Student: A leucine on one of the target's helices sits in the middle of this site, its oily side chain flanked by charged neighbours. The target is an antibiotic biosynthesis monooxygenase from a Lentisphaerota bacterium.

Target sequence: MIHLVVTMQVRPDSRQAFLDLFGRLRPTVLAEAGCVQYQLFADLPGGTQAPDPNCFTLLEQWESEAHLKAHLAAPHMKTFSQAAGPLRVATTVRILRPVP

The starting minibinder, 84 residues long: VLELIRRFKERGAMFFLKVMFDIAEKYWKAKKKPSKKEKKEAKETMKSIADNLGVNIPKEDVDAMADLLFDDEDAFEEVKKEVQ

Predicted structure:
């Protein structure tokens, strides 16, 4: 099992455009071989962080590194990068394994 | 190629380098040089992966590493040592 925590800072003027693009992407990713989780989150008001309406956290889980690599190279991810890349200010990815 | 590997290491981009290597390795294992179109498409795919991973590597360095991985067997073998 491979887990990803993705943080994306989106331009303030592009929040809805980004959400629309992600919403169209998600069903395609969920249908990929080995996709266990692909869920976007927004900050919860009153959490330990100062909430940022333009910061989104994506949680991913993949059955194997090979499935993750196939996902990264998929044509729909290239299409997403082309459309959503200009809307993002920053992206941070942590690729994680479970600690037994 | 050693300088580029060092730049990738400094930027925390070694997983991305491993992905680039795996893409190029398919051609070396098949003993088949990619066409101009295939190489161009692979480089576009590598750049989209970098964007989606948030890898902070200049696109010119991604292009240079890709060229080495596809075109230079000694460079390919050097990167192989680093990612395996």
């Amino acid at each position: 099992m491979i887990h990803l925590v993705v943080t994306m800072q989106v331009r303030p003027d592009s929040r809805q455009a980004f959400l629309d693009l992600f919403g169209r992407l998600r069903p395609t990713v969920l249908a990929e071989a080995g996709c266990v989780q692909y869920q976007l989150f927004a900050d919860l008001p009153g959490g330990t962080q100062a909430p940022d309406p333009n910061c989104f956290t994506l949680l991913e889980q993949w059955e194997s590194e090979a499935h993750l690599k196939a996902h990264l190279a998929a044509p729909h991810m290239k299409t997403f990068s082309q459309a959503a890349g200009p809307l993002r200010v920053a992206t941070t990815v942590r690729i994680l394994r479970p600690v037994p | 190629v050693l300088e580029l590997i060092r730049r990738f290491k400094e930027r925390g981009a070694m997983f991305f380098l491993k992905v680039m290597f795996d893409i190029a390795e398919k051609y070396w294992k098949a003993k088949k040089k990619p066409s101009k179109k295939e190489k161009k498409e692979a480089k576009e795919t590598m750049k989209s992966i970098a964007d989606n991973l948030g890898v902070n590597i200049p696109k010119e360095d991604v292009d240079a590493m890709a060229d080495l991985l596809f075109d230079d067997e000694d460079a390919f073998e050097e990167v192989k040592k680093e990612v395996q």

How do they meet?

Tutor: Every structure and binding outcome here is a computed prediction, not an experimental measurement. That leucine is the target's Leu72, part of a nonpolar patch with Leu68, Ala73, Val93 and Ile95. The binder covers it with Phe15 from its second helix and Ile49 and Leu53 from its third. Around them, binder Lys18, Asp22, Glu44 and Asp51 form salt bridges with target Glu65, Lys69, Lys78 and Arg88, respectively. Each variant is compared with the parent sequence, meaning the best design so far.

Student: What happens with F15Y, E44R, D51R and L53F together?

Tutor: A large predicted loss. The arginines remove the salt bridges from binder positions 44 and 51 and bring positive charge toward target Lys78 and Arg88. Binder Tyr15 hydrogen-bonds to target Glu65 but leaves Lys69 and Leu72, while binder Phe53 adds contact with target Ile95. The charge reversals are plausible causes, though neither is isolated.

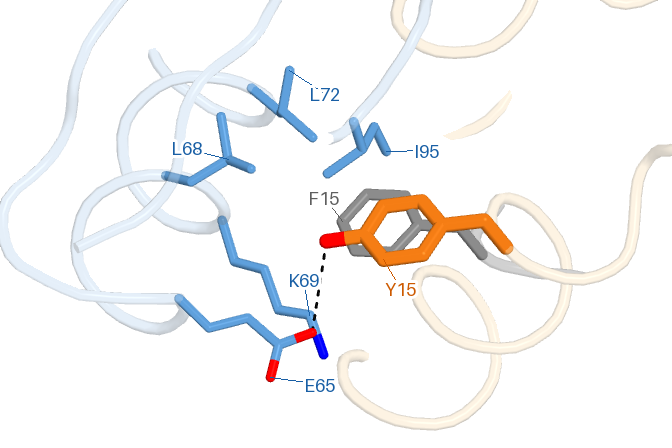
F15Y beside target Glu65, Leu72 and Ile95, with the old side chain gray, the new one orange and target residues blue. Only one of the repeated predictions is pictured each time, with dashes for its possible hydrogen bonds; the text counts only contacts that most of the models share.

Student: And F15M alone?

Tutor: It comes out ahead in the prediction and becomes the parent sequence. Binder Met15 keeps the ring's contacts with target Glu65, Lys69, Leu72 and Ile95 and adds Leu68. Binder Val19 also reaches target Leu72. A flexible nonpolar chain may settle into this patch more easily than a rigid ring.

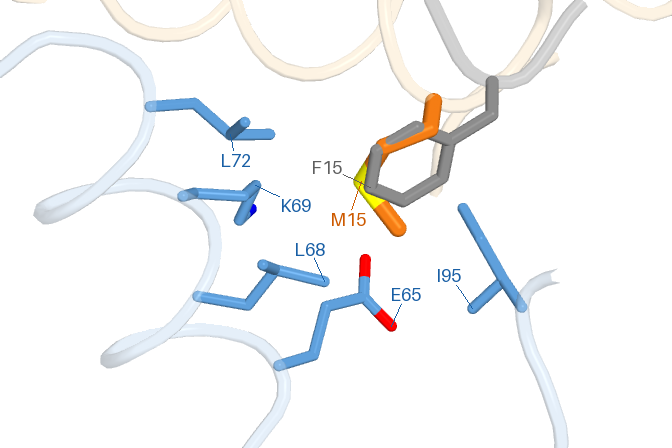
F15M among target Glu65, Leu68, Lys69, Leu72 and Ile95.

Student: What about N52E, on the third helix?

Tutor: That is a predicted loss. Binder Asn52 hydrogen-bonds to target Arg88 and the backbone of Met77. Glutamate instead lies against target Met77, Phe80 and Ser81, hydrogen-bonds to Ser81 and forms a salt bridge with Arg88. This looks attractive locally, but the backbone bond goes, and binder Met15 and Val19 both lose target Leu72. In this setting, the longer side chain may shift the overall fit.

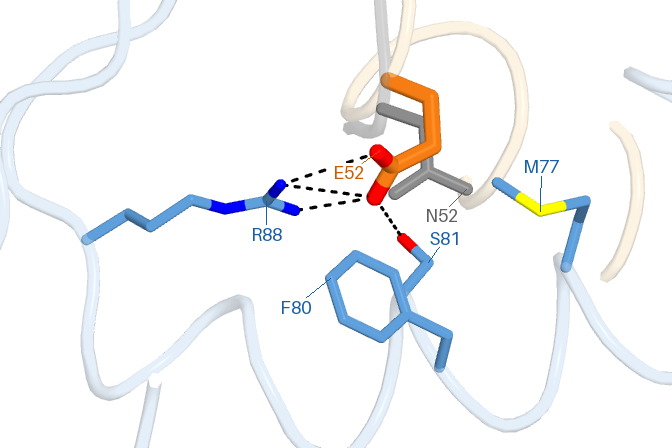
N52E beside target Met77, Phe80, Ser81 and Arg88.

Student: How do E41I, E44M, N52T and G54N fare?

Tutor: They come out far behind in the prediction, and the binder cannot be placed reliably. Methionine cannot replace binder Glu44's salt bridge to target Lys78, and threonine may be too short for the hydrogen bonds of binder Asn52. Both explanations are inferences from the parent sequence's contacts.

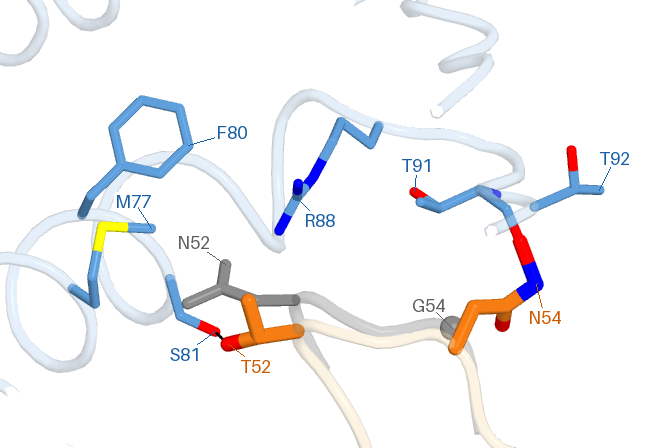
N52T and G54N near target Met77, Ser81, Arg88 and Thr91.

Student: Suppose the changes are K18N, V19E, S48L and D51N.

Tutor: The predicted loss is large, with no dependable bound arrangement. The binder gives up the charges that pair with target Glu65 and Arg88, and puts a carboxylate where its Val19 meets target Leu72. Any of these could contribute.

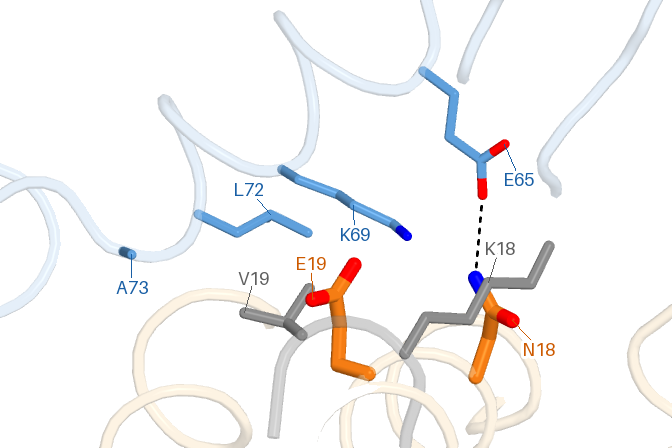
V19E and K18N near target Glu65, Lys69, Leu72 and Ala73.

Student: What of V19T, E41D, E44L and L53K?

Tutor: This variant falls far behind in the prediction, and its placement is uncertain. Binder Val19 and Leu53 both touch target Leu72 in the parent sequence, so making one polar and the other charged probably spoils that nonpolar cover. E44L also removes the partner of target Lys78.

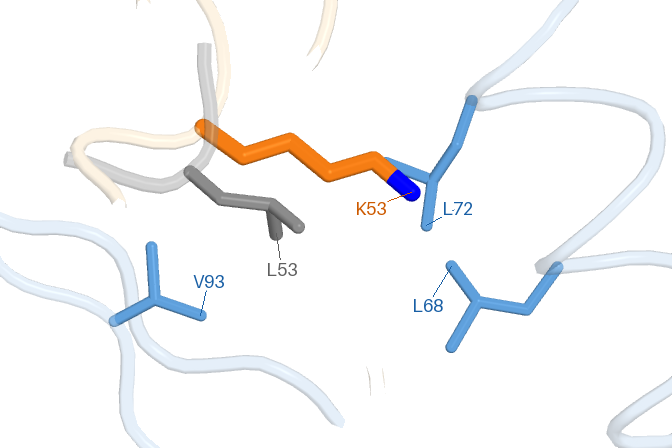
L53K laid onto the parent sequence's pose, near target Leu68, Leu72 and Val93.

Student: And M15F, A42L, T45L and K59D?

Tutor: The prediction is about level, so the parent sequence stays. Binder Phe15 touches the same residues as methionine, including target Leu68, so reaching that leucine is not unique to Met15. Binder Leu45 rests against target Ala73, while binder positions 42 and 59 make no lasting contact. The Glu44 salt bridge to target Lys78 and some nonpolar contacts disappear, so the effects may cancel.

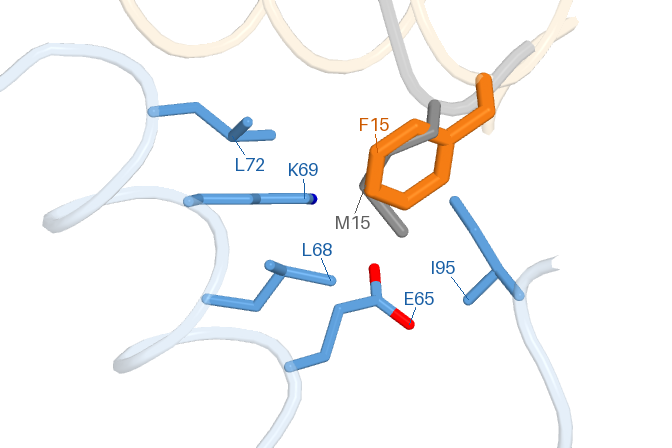
M15F among target Glu65, Leu68, Lys69, Leu72 and Ile95.

Student: What do M15Y, S48E, N52L and L53F give?

Tutor: A large predicted loss, without a trustworthy complex to inspect. A leucine side chain cannot make binder Asn52's hydrogen bonds to target Met77 and Arg88, and the new aromatic rings may crowd target Leu72. Their shares cannot be separated.

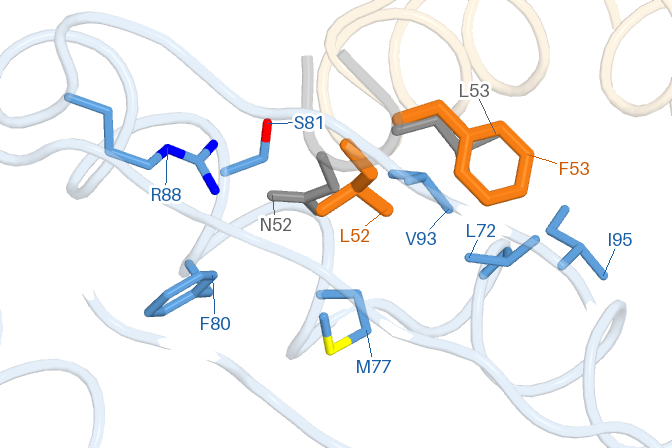
N52L and L53F near target Leu72, Met77, Arg88 and Val93.

Student: How about S48A by itself?

Tutor: Predicted binding is essentially unchanged, and the change is not carried forward. Alanine lies against target Lys78 just as serine does, which suggests that the hydroxyl of binder Ser48 contributes little.

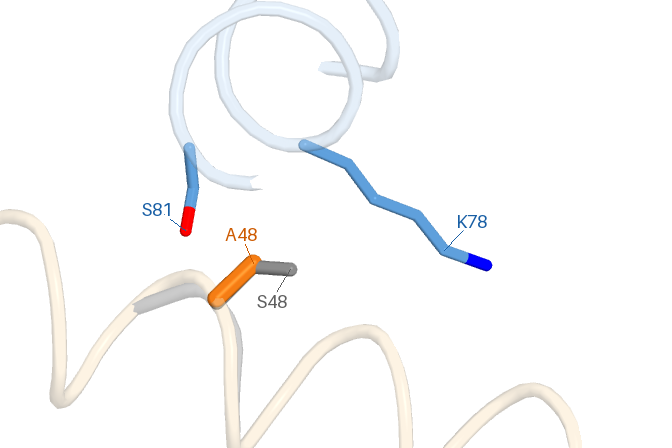
S48A beside target Lys78 and Ser81.

Student: And M15Y by itself?

Tutor: It comes out behind in the prediction. Of methionine's target contacts, tyrosine keeps only Ile95, and binder Val19 loses target Lys69 and Leu72. A rigid ring with a polar tip seems to keep the second helix from sitting as closely.

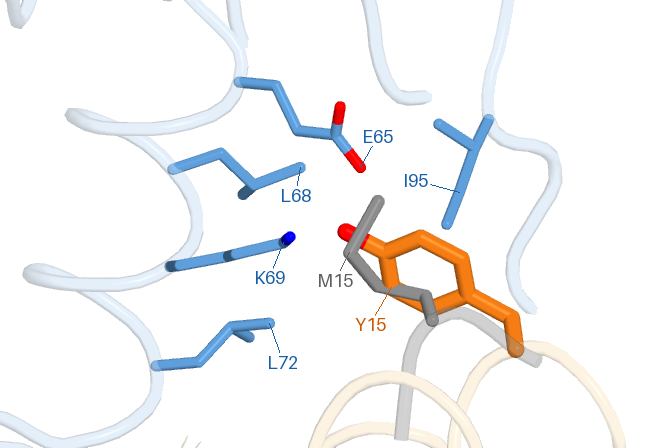
M15Y with target Glu65, Leu68, Lys69, Leu72 and Ile95.

Student: What follows from D22Y, D51R, N52Q and G54L?

Tutor: A large predicted loss, with the docking unresolved. The binder loses the aspartates that pair with target Lys69 and Arg88, and its new Arg51 could repel the latter. The changes at binder positions 52 and 54 add bulk nearby and may contribute too.

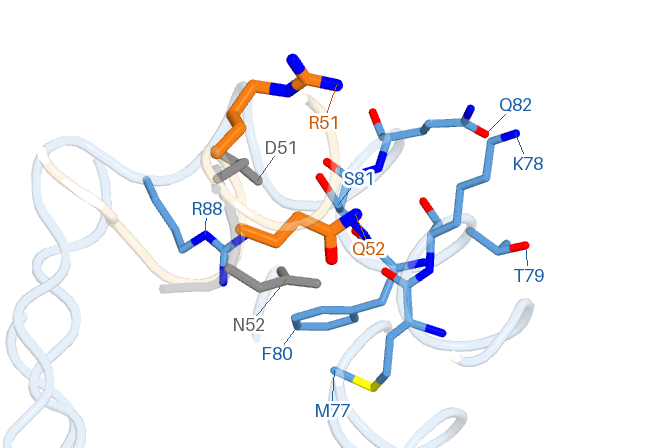
N52Q and D51R laid onto the parent sequence's pose, near target Met77, Ser81 and Arg88.

Student: Take S48N, I49T, N52Y and G54Q.

Tutor: Together they land far behind in the prediction, and no reliable arrangement emerges. Threonine brings a hydroxyl to where binder Ile49 meets target Leu72 and Ala73, while tyrosine and glutamine need much more room than the asparagine and glycine they replace. Polarity and crowding are both possible causes.

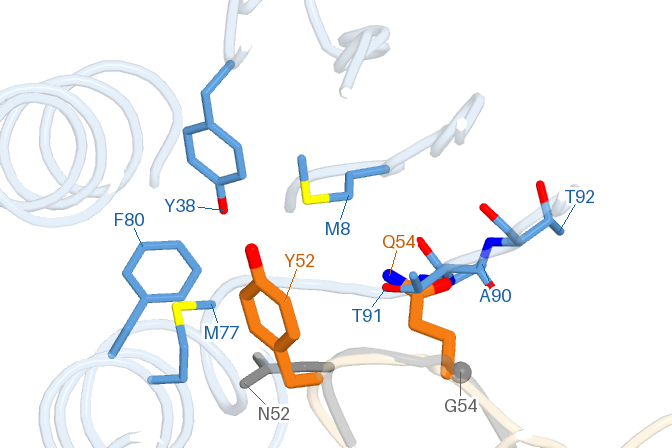
N52Y and G54Q laid onto the parent sequence's pose, near target Met77, Phe80 and Thr91.

Student: What does I49L do?

Tutor: It brings a large predicted loss, although leucine is an isomer of isoleucine. Binder Ile49 sits against target Leu72 and Ala73, and with leucine the binder has no convincing placement. Moving the branch outward might put bulk where there is little room, but the contacts do not establish why the effect is so large.

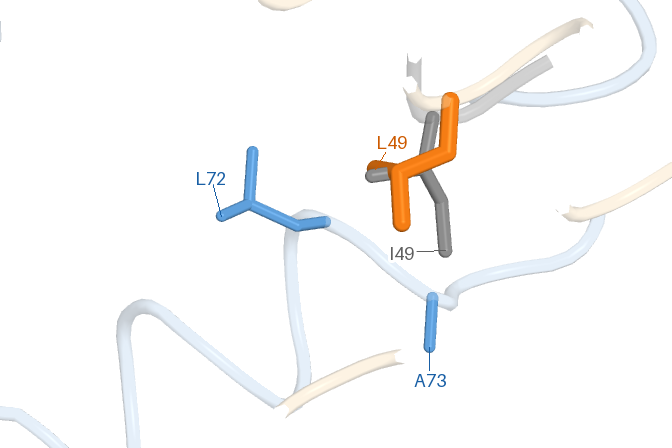
I49L beside target Leu72 and Ala73.

Student: And M15F and T45L with N56P and P58E?

Tutor: That variant comes out behind in the prediction. Binder Phe15 and Leu45 make the same contacts as in the level variant that shares them, while binder Val19 loses target Leu72 and binder Asp22 sits less snugly against target Lys69. Positions 56 and 58 are in a binder loop with no lasting target contact. An altered loop shape is possible, but the contacts leave the difference unexplained.

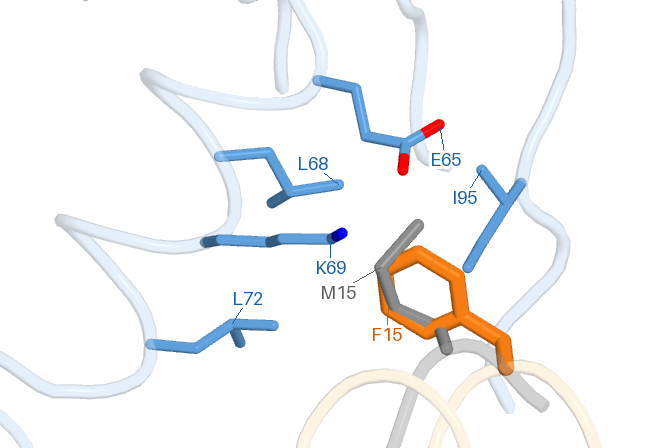
M15F beside target Glu65, Leu68, Lys69, Leu72 and Ile95.

Student: How does L53Q fare?

Tutor: The predicted loss is large. Glutamine still touches target Leu72 and Val93, but it offers an amide to side chains that cannot hydrogen-bond with it. Binder Met15 also loses target Glu65, Leu68 and Lys69. Burying a polar group probably costs more than the contact repays.

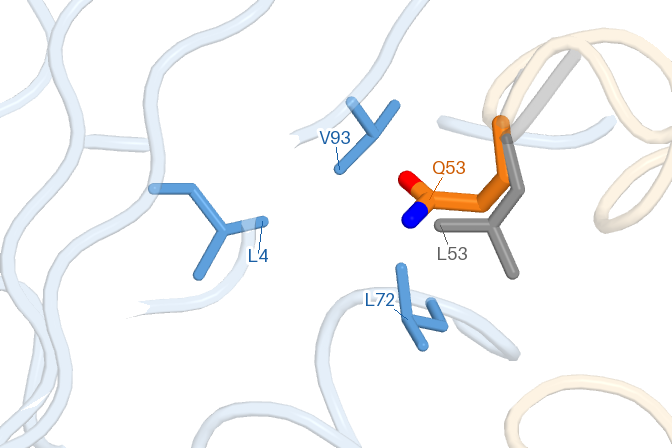
L53Q near target Leu4, Leu72 and Val93.

Student: What about E44D, S48N, I49M and D51T?

Tutor: They trail far behind in the prediction, leaving the new contacts unknown. Threonine cannot keep the salt bridge to target Arg88, aspartate has less reach toward target Lys78, and methionine lengthens the side chain facing target Leu72 and Ala73. No single cause can be assigned.

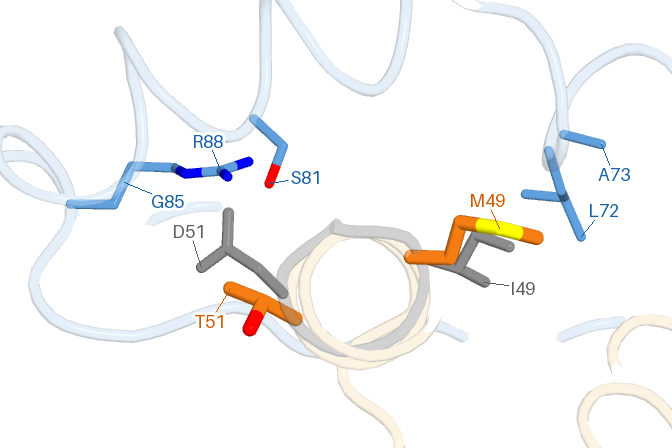
D51T and I49M near target Leu72, Ala73, Ser81 and Arg88.

Student: And G54E alone?

Tutor: A large predicted loss, with no settled position on the target. Binder Gly54, in the loop after the third helix, only grazes target Thr91, so its contacts explain little. Glycine allows backbone angles that other residues resist, and this turn may need them, or may lack room for a side chain.

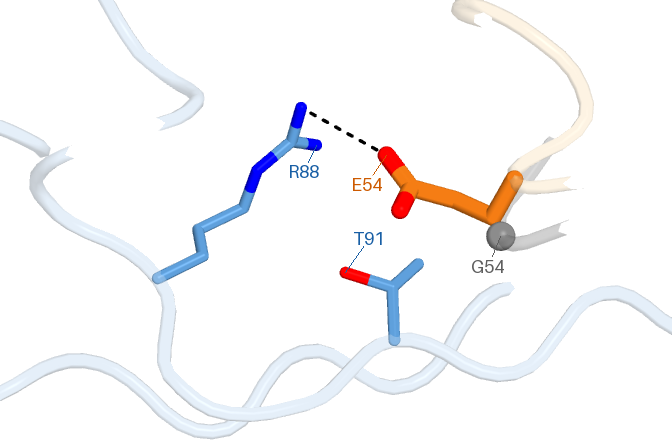
G54E near target Arg88 and Thr91.

Student: What happens with F16L, K32R, I49A and N52E?

Tutor: This is a predicted gain, and all four changes enter the parent sequence. Binder Glu52 again lies against target Met77, Phe80 and Ser81, with a hydrogen bond to Ser81 and a salt bridge to Arg88. Binder Ala49 just brushes target Leu72, and binder Thr45 now meets target Ala73. Meanwhile binder Met15 loses target Lys69 and Leu72, and binder Asp51 loses its hydrogen bond to target Ser81.

Since N52E alone is a predicted loss with the same local contacts, its companions matter. Perhaps the smaller Ala49 lets the helix sit in a way that suits glutamate. That change is not isolated, however, and the binder's Leu16 and Arg32 could act indirectly despite making no lasting target contact.

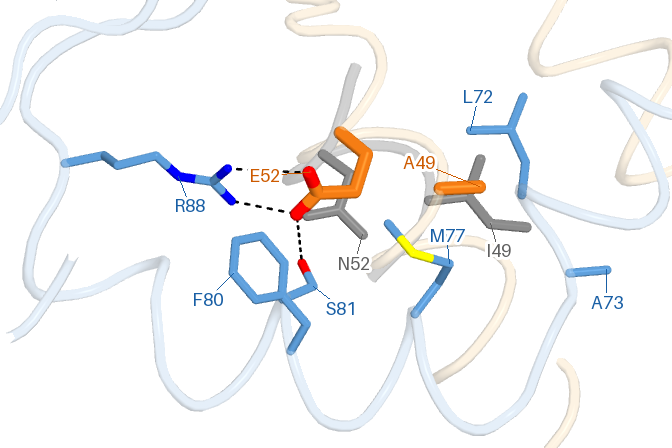
N52E and I49A near target Leu72, Met77, Phe80, Ser81 and Arg88.

Student: From there, what do M15I, I23V, S48K and A49P give?

Tutor: They come out far behind in the prediction, with no credible bound structure. Proline probably disrupts the binder's third helix, and binder Lys48 would face the like charge of target Lys78. The other changes reshape side chains that touch target Leu68, Ile95 and Ala73, so they may share the cost.

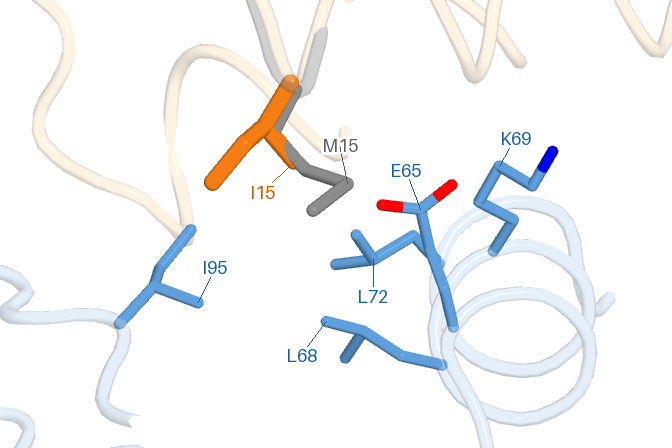
M15I laid onto the parent sequence's pose, near target Glu65, Leu68 and Ile95.

Student: Which design is best overall?

Tutor: The one carrying F15M, F16L, K32R, I49A and N52E. It comes out far ahead of the start in the prediction, and its interface is modelled with confidence.

Its sequence: VLELIRRFKERGAMMLLKVMFDIAEKYWKAKRKPSKKEKKEAKETMKSAADELGVNIPKEDVDAMADLLFDDEDAFEEVKKEVQ

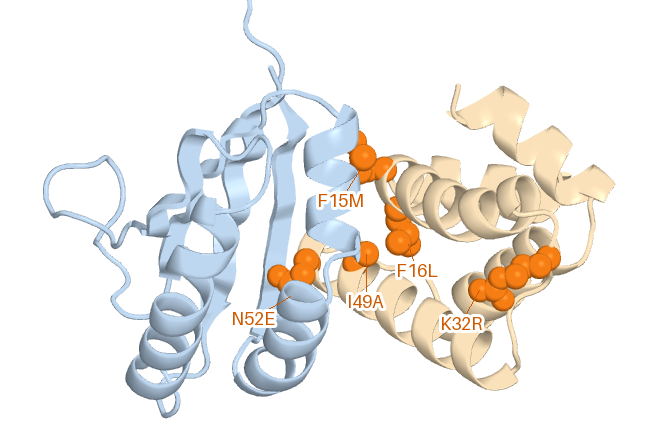
The final complex, with the target pale blue, the binder pale orange and side chains that differ from the start as orange spheres.

Student: So what does this target want from a binder?

Tutor: The predictions favor a closely fitted nonpolar centre bordered by complementary charges. At binder position 15 they favor methionine, against target Leu68 and Ile95, over phenylalanine or tyrosine. Binder Val19 and Leu53 cover target Leu72, while binder Ile23 and Thr45 meet target Ala73.

At the border, binder Lys18 pairs with target Glu65, and the binder's acidic Asp22, Glu44 and Glu52 pair with target Lys69, Lys78 and Arg88. Glu52 is favored only in the combination that includes the small Ala49. Support for the other charge pairs is indirect, since their removal always comes with further changes. Binder position 48 accepts serine or alanine.

The predictions argue against a polar residue at binder position 53, leucine at 49 and replacing Gly54. Less directly, they disfavor proline within the third helix and positive charges facing target Lys78 or Arg88.